Designing a minibinder against a Chlorobiales acylphosphatase

Target, an acylphosphatase from Chlorobiales: MQQRFHVIAEGLVQGVGYRWFIAQAAKRFGLKGFVRNLSDGTVEMDIQGEADRFDAFFAEAKKGPFGAQVLKIRRLQKPATNEFTGFEIRRS

Starting binder, 67 residues: SFEQKSPKEKEKIAEYTKEKATAMLREFERQKGKLSPEKDKLIEEAIEILKGYIKFLEKEIEELKKQ

This is the structural model for those sequences.
Amino acid sequence: MQQRFHVIAEGLVQGVGYRWFIAQAAKRFGLKGFVRNLSDGTVEMDIQGEADRFDAFFAEAKKGPFGAQVLKIRRLQKPATNEFTGFEIRRS
Amino acid sequence: SFEQKSPKEKEKIAEYTKEKATAMLREFERQKGKLSPEKDKLIEEAIEILKGYIKFLEKEIEELKKQ
């Protein structure tokens, strides 16, 4: 079963390779969508994949790479889409 | 809430993060070939991960210097 989440990561998450870390995790779990920096210092994700992959993905996203301090992950489930063909790091 | 850091502050954080990742890469490269085949495979995977991470941090730093 496919699930989709809009996600905001808060903390020291920009300038520490967090987007790269998320992309690596998303590829390992077969998730599609994107990750990008927002101007308010947070990282935004829109991700979709098999429902049973997300617990592990979010555990990794909360951990982050060394140098990151992920204080909060906010997520909102969304209807699935067919717009995603892979996983992309978007520049901001 | 967190305050957004300046580009110069982000650059220093990225430089420090890259320095640490580079030190880890050098240590794994030193250990390569000195352990069991199973552990050597894990080290090779870690080396490739760290190279990708460092390359991404290098691009981040260059972008921050332009701001």
């Amino acid at each position: 079963m496919q699930q989709r989440f809009h996600v905001i990561a808060e903390g020291l998450v920009q300038g520490v390779g967090y987007r790269w870390f998320i992309a690596q995790a998303a590829k390992r779990f077969g998730l599609k969508g994107f990750v990008r920096n927002l101007s308010d210092g947070t990282v935004e994700m829109d991700i979709q994949g098999e429902a049973d992959r997300f617990d592990a993905f979010f555990a990794e996203a909360k951990k982050g790479p060394f140098g990151a301090q992920v204080l909060k992950i906010r997520r909102l489930q969304k209807p699935a889409t067919n717009e995603f063909t892979g996983f992309e790091i978007r520049r901001s | 809430s967190f305050e957004q850091k300046s580009p110069k502050e982000k650059e220093k954080i990225a430089e420090y993060t890259k320095e640490k990742a580079t030190a880890m890469l050098r240590e794994f490269e030193r250990q390569k070939g000195k352990l069991s085949p199973e552990k050597d495979k894990l080290i090779e995977e870690a080396i490739e991960i760290l190279k990708g991470y460092i390359k991404f941090l290098e691009k981040e730093i260059e972008e921050l210097k332009k701001q």

The site on the target includes a loop from Q14 to G17, a helix bearing R19 and W20, and another loop bearing P65 and F66, along with L12, L71, I89 and R91. The binder meets it with an N-terminal loop and two helices. All structures and outcomes here come from computational prediction, not from measurement. Each candidate makes substitutions in the parent, the best binder design so far.

Problem: How does E63L, near the end of the second helix, affect the design?

Solution: E63L ranks far worse. In the parent, E63 forms a salt bridge with target R91, whereas the candidate cannot be placed reliably on the target. Leucine may give up the charge pairing without offering arginine a useful interaction in return.

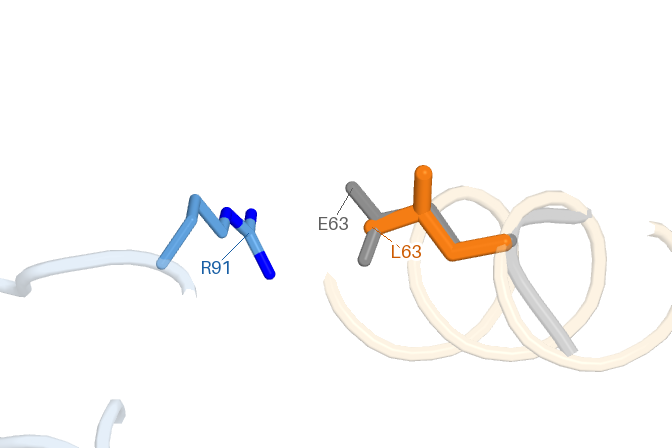
E63L is overlaid on the parent's pose beside target R91, with the old side chain gray, the new one orange and the target blue. Each close-up shows one of several predicted models, with close polar atoms joined by dashes; the discussion ignores those that don't recur across predictions.

Problem: What happens with E60Y, one helical turn earlier?

Solution: This candidate comes out far behind in the prediction. Binder E60 pairs its negative charge with target R19, and with tyrosine there is no trustworthy model of the complex. A bulky, neutral ring is probably a poor replacement for that carboxylate.

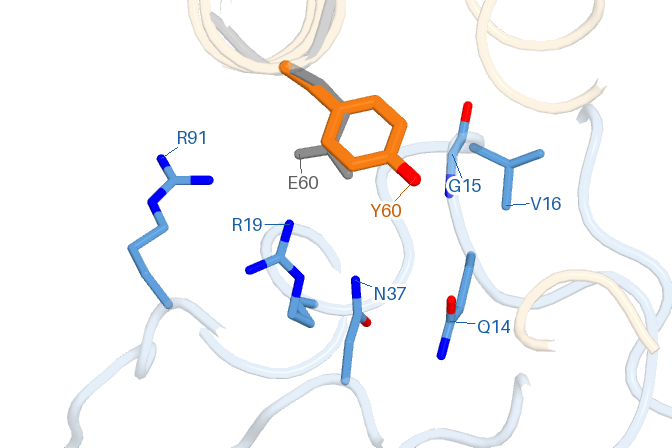
E60Y is overlaid on the parent's pose near target R19, N37 and R91.

Problem: Is T17W, in the first helix, expected to help or hurt?

Solution: It is expected to hurt. The parent's T17 only grazes target V16, F66 and G67, and the candidate's placement is uncertain. Light contact need not mean spare room, and tryptophan may be too large for this space.

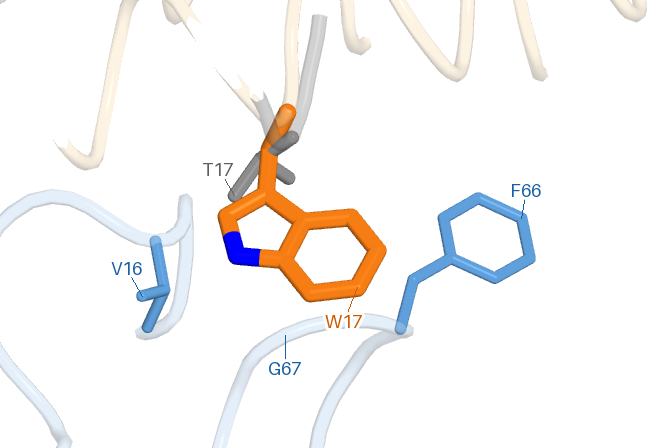
T17W is shown with target V16, F66 and G67.

Problem: How does F2W+M24W compare with the parent?

Solution: The pair ranks worse. F2, in the binder's opening loop, rests against target L71, while M24 in the first helix meets target F66. The candidate has no dependable pose. Added bulk could disturb either contact, but the two effects cannot be separated.

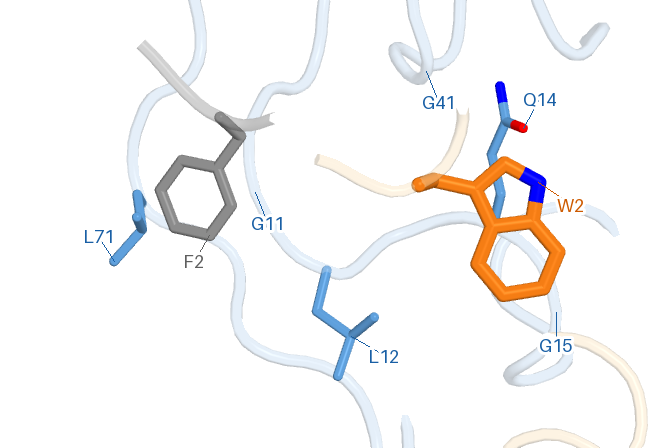
F2W is overlaid on the parent's pose near target G11, L12 and L71.

Problem: What does F2Y do on its own?

Solution: F2Y falls far behind in the prediction. The parent's phenylalanine makes a nonpolar contact with target L71, and adding a hydroxyl leaves the binder without a clear placement. One possible reason is the cost of burying a polar group that has no partner.

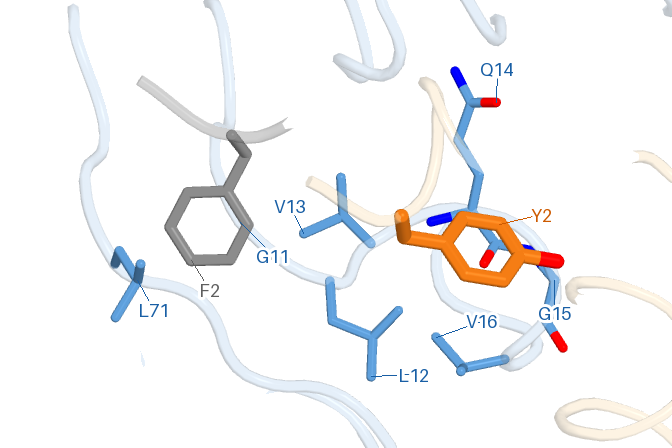
F2Y is overlaid on the parent's pose beside target G11 through V16 and L71.

Problem: Where does F56W+K59L, in the second helix, rank?

Solution: It ranks about level with the parent, which is retained. Binder W56 lies against target G17, R19, W20 and I89 just as F56 does, although binder Y53 loses touch with target G17. Neither lysine nor leucine at binder position 59 engages the target consistently. The larger ring appears tolerated, but it finds no new partners.

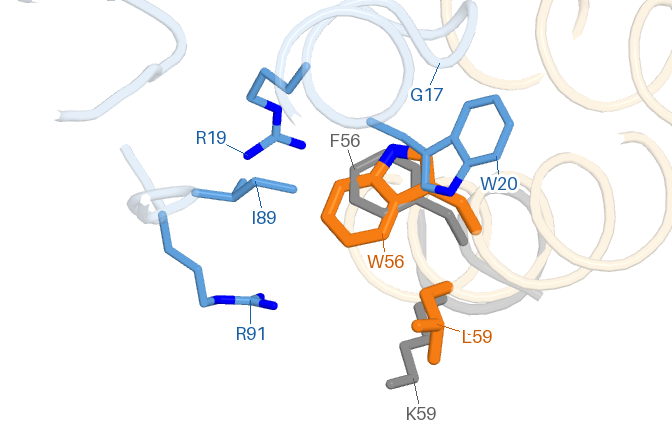
F56W+K59L is shown with target G17, R19, W20, I89 and R91.

Problem: What follows from A14Y, in the first helix?

Solution: A14Y ranks worse. The parent's alanine just brushes target G15, whereas tyrosine hydrogen-bonds to target R19 and the binder shifts. Binder S1 gains a hydrogen bond to the backbone of target S39, and binder F2 reaches target Q14 and G15. However, the binder loses its hydrogen bonds from K10 to target Q14 and from Y53 to the backbone of target V16, as well as its K20 contact with target F66. The rearrangement seems to cost more than it gains.

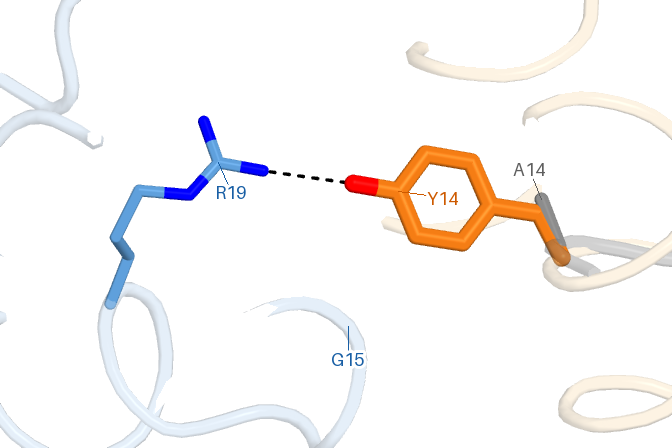
A14Y is shown with target G15 and R19, the parent overlaid on the new pose.

Problem: How does I13L+Y53F, with a substitution in each helix, fare?

Solution: It comes out ahead in the prediction and becomes the parent. Binder L13 keeps isoleucine's contact with target L12 and adds target V16. Binder F53 gives up tyrosine's hydrogen bonds to the target backbone at V16 and F66, yet stays nestled among target G17, W20, P65 and F66. A new hydrogen bond joins the backbones of binder A14 and target G15. The first helix may sit more snugly on the target loop, though neither substitution can be credited alone.

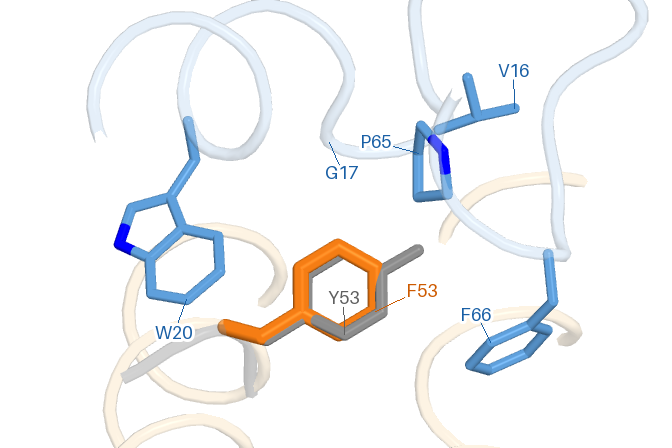
Y53F is shown with target V16, G17, W20, P65 and F66.

Problem: What is the effect of G52V+L57Y, both in the second helix?

Solution: Together they are expected to hurt greatly. In the parent, G52 skims target W20 and L57 leans on target V16. The candidate finds no reliable position. Both substitutions add volume, so crowding at either place is plausible.

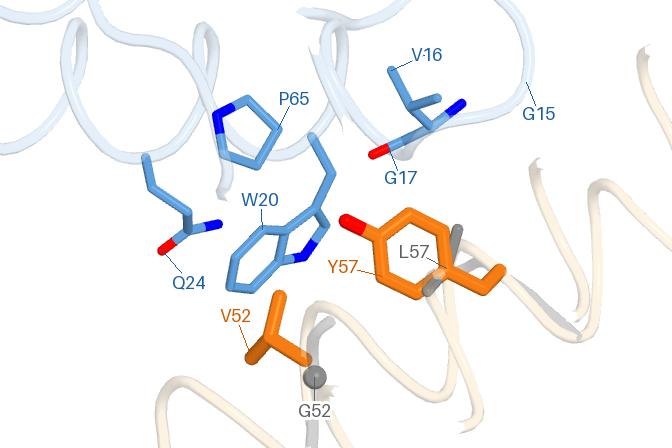
G52V+L57Y is overlaid on the parent's pose near target V16, W20 and Q24.

Problem: How does L13P+F53L rank?

Solution: It ranks far worse. The parent's L13 touches target L12 and V16, and its F53 sits among target G17, W20, P65 and F66, but no convincing complex emerges for the candidate. Proline lacks the backbone NH needed for helical hydrogen bonding, and leucine lacks a broad aromatic face, so either could contribute.

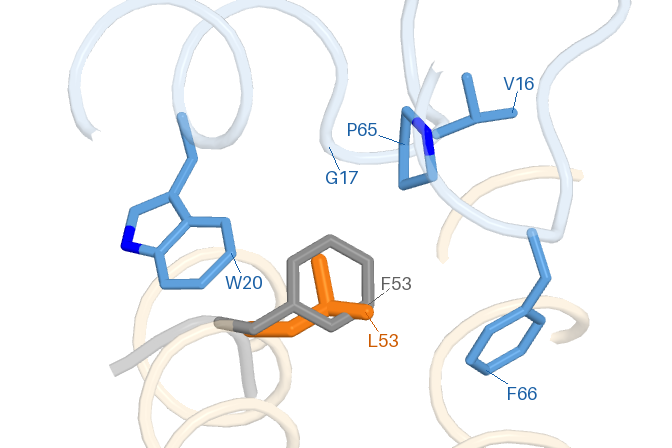
F53L is shown with target V16, G17, W20, P65 and F66.

Problem: What does the prediction make of A14L+F56E?

Solution: The candidate comes out far behind. Binder A14 lies against target G15, their backbones hydrogen-bonded, and binder F56 covers target G17, R19, W20 and I89. After the substitutions, the arrangement is uncertain. Leucine might obstruct the close backbone approach, and glutamate might put a charge against nonpolar surface, despite the nearby arginine.

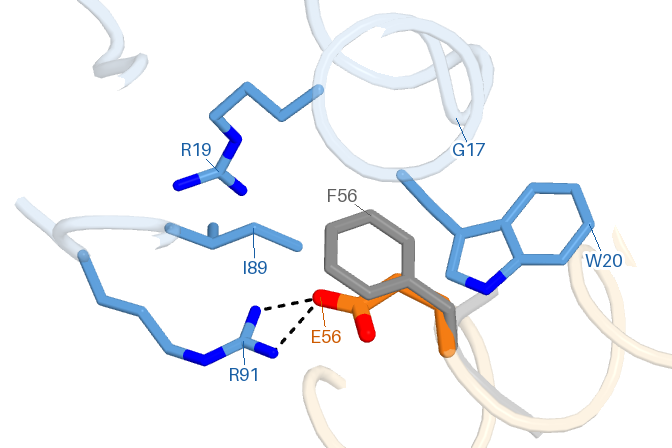
F56E is shown with target G17, R19, W20, I89 and R91.

Problem: Is K10L, in the first helix, expected to help or hurt?

Solution: K10L is expected to help, and it is carried forward. Lysine both touches and hydrogen-bonds to target Q14, while leucine keeps only the packing. Binder Q4 trades contact with target D40 for target S39, and binder L57 loses target V16. These contacts do not clearly explain the gain, though leucine's lower flexibility and lack of charge may suit a partly buried position.

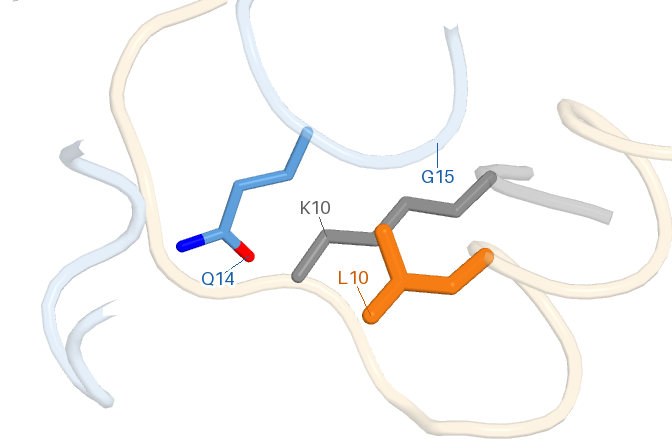
K10L is shown with target Q14 and G15.

Problem: What happens with L13D?

Solution: The design ranks far worse. In the current parent, L13 lies against target G15 and V16, whereas aspartate hardly reaches G15. Binder Q4 regains contact with target D40, evidently without making up the loss. A short, charged side chain seems ill suited to covering this nonpolar stretch of loop.

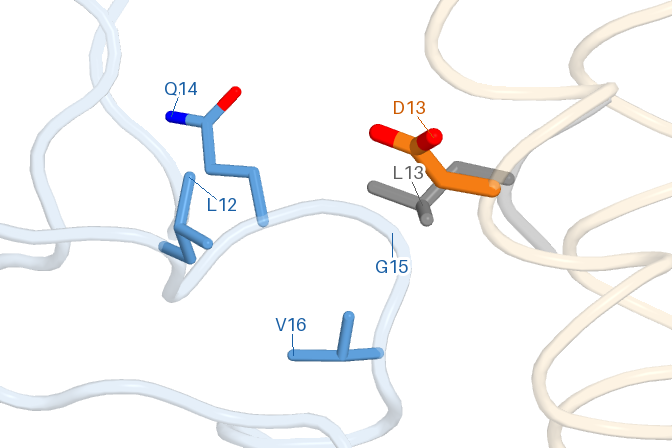
L13D is shown with target L12, Q14, G15 and V16.

Problem: How does F53T compare with the parent?

Solution: F53T comes out behind in the prediction. The parent's ring spans target V16, G17, W20, P65 and F66, but threonine makes only glancing contact with W20. The backbone hydrogen bond between binder A14 and target G15 also goes, as does the contact of binder I49 with target W20. This suggests that filling the pocket helps seat both helices.

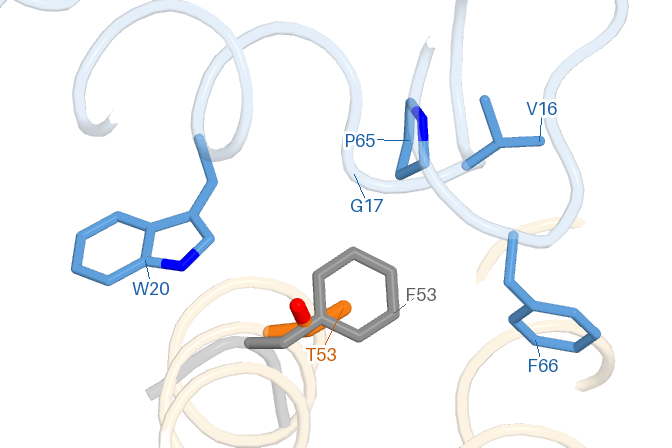
F53T is shown with target V16, G17, W20, P65 and F66.

Problem: Where does E63W rank?

Solution: E63W ranks better, giving a new parent. Binder E63's salt bridge with target R91 gives way to tryptophan lying against that arginine, and binder E60 now pairs with R91. Binder F2 loses contact with target E10, and binder Q4 loses its hydrogen bond to the backbone of target S39. An aromatic face can interact favorably with arginine's flat, charged end, which may explain the contrast with E63L, although that candidate has a different parent.

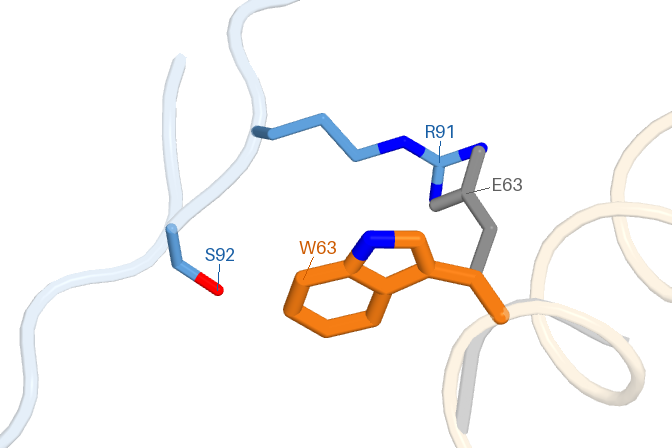
E63W is shown with target R91 and S92.

Problem: What is the effect of L10Y+F53Y?

Solution: The pair is expected to hurt. Binder Y10 touches target Q14 as leucine does. Binder Y53 keeps the ring's contacts and adds a hydrogen bond to the backbone of target V16, while binder Q4 recovers its bond to target S39. The contacts leave the decline unexplained, but extra hydrogen bonds clearly do not guarantee a better rank.

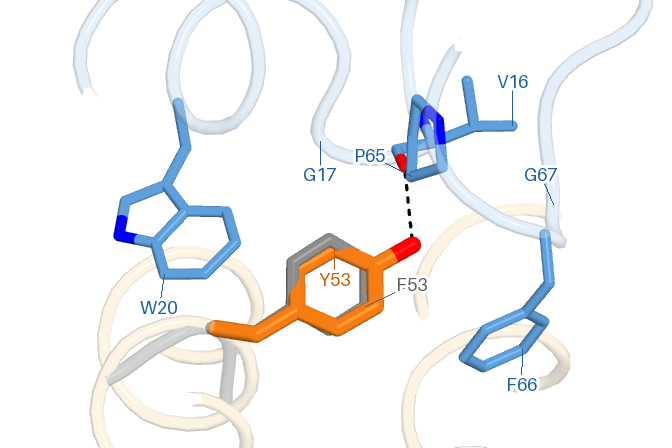
F53Y is shown with target V16, G17, W20, P65, F66 and G67.

Problem: How does F53V+E60H fare?

Solution: It lands far behind in the prediction. The parent's F53 fills the space by target W20 and F66, and its E60 forms salt bridges with target R19 and R91. The candidate cannot be positioned with confidence. Valine is much smaller than phenylalanine and histidine has no negative charge, so both losses may matter.

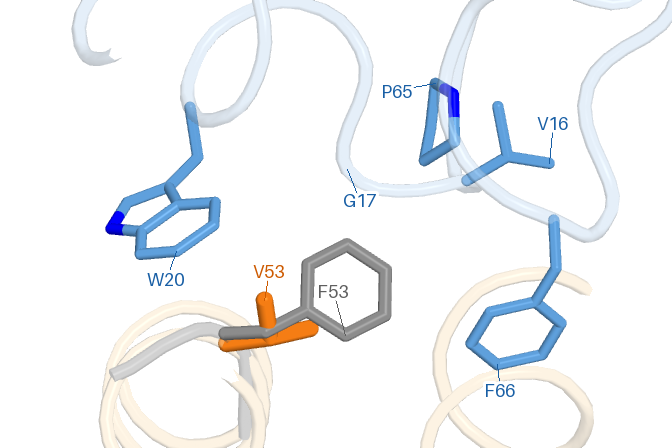
F53V is overlaid on the parent's pose among target G17, W20, P65 and F66.

Problem: What does L13S+F53L do?

Solution: This candidate ranks worse. Binder S13 still touches target G15 and hydrogen-bonds to its backbone, but lacks leucine's contact with target V16. Binder L53 keeps target W20 and F66 while losing G17 and P65, and binder F56 also loses target G17. Thinner nonpolar packing is a likely cause, with each substitution's share unknown.

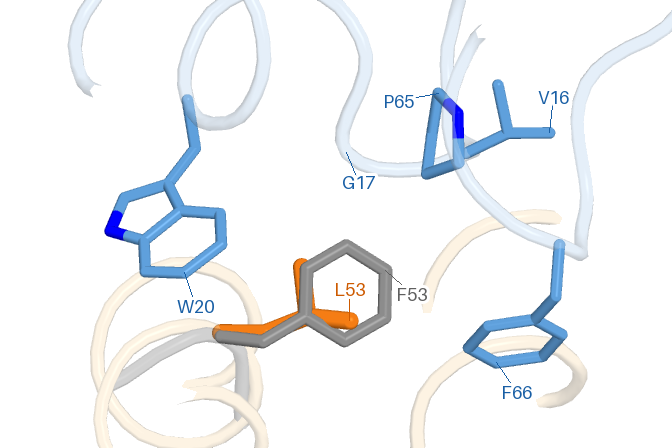
F53L is shown among target V16, G17, W20, P65 and F66.

The best design overall carries K10L+I13L+Y53F+E63W. It ranks far better than the start, and its interface is predicted with confidence.

Final binder: SFEQKSPKELEKLAEYTKEKATAMLREFERQKGKLSPEKDKLIEEAIEILKGFIKFLEKEIEWLKKQ

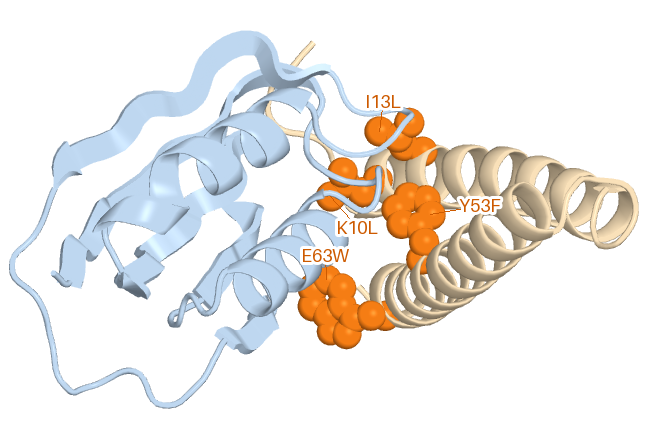
The final complex is shown with the target pale blue, the binder pale orange and the side chains that differ from the start as orange spheres.

Against this target, the predictions favor an aromatic core on the binder's second helix. Phenylalanine at position 53 fits among target G17, W20, P65 and F66, and phenylalanine at 56 covers target G17, R19, W20 and I89, with tryptophan apparently tolerated there. Farther along, they favor glutamate at 60 to pair with target R19 and R91, and tryptophan at 63 to lie against R91.

On the first helix, the predictions favor leucines at 10 and 13 along target Q14 to V16, and a small alanine at 14, whose backbone bonds to target G15. Binder T17 meets target V16, and binder K20, A21 and M24 gather around target F66. In the opening loop, phenylalanine at 2 suits target G11 and L71. The predictions argue against extra bulk at binder positions 2, 14 and 17, aspartate at 13, a small side chain at 53, leucine at 63, and loss of the negative charge at 60.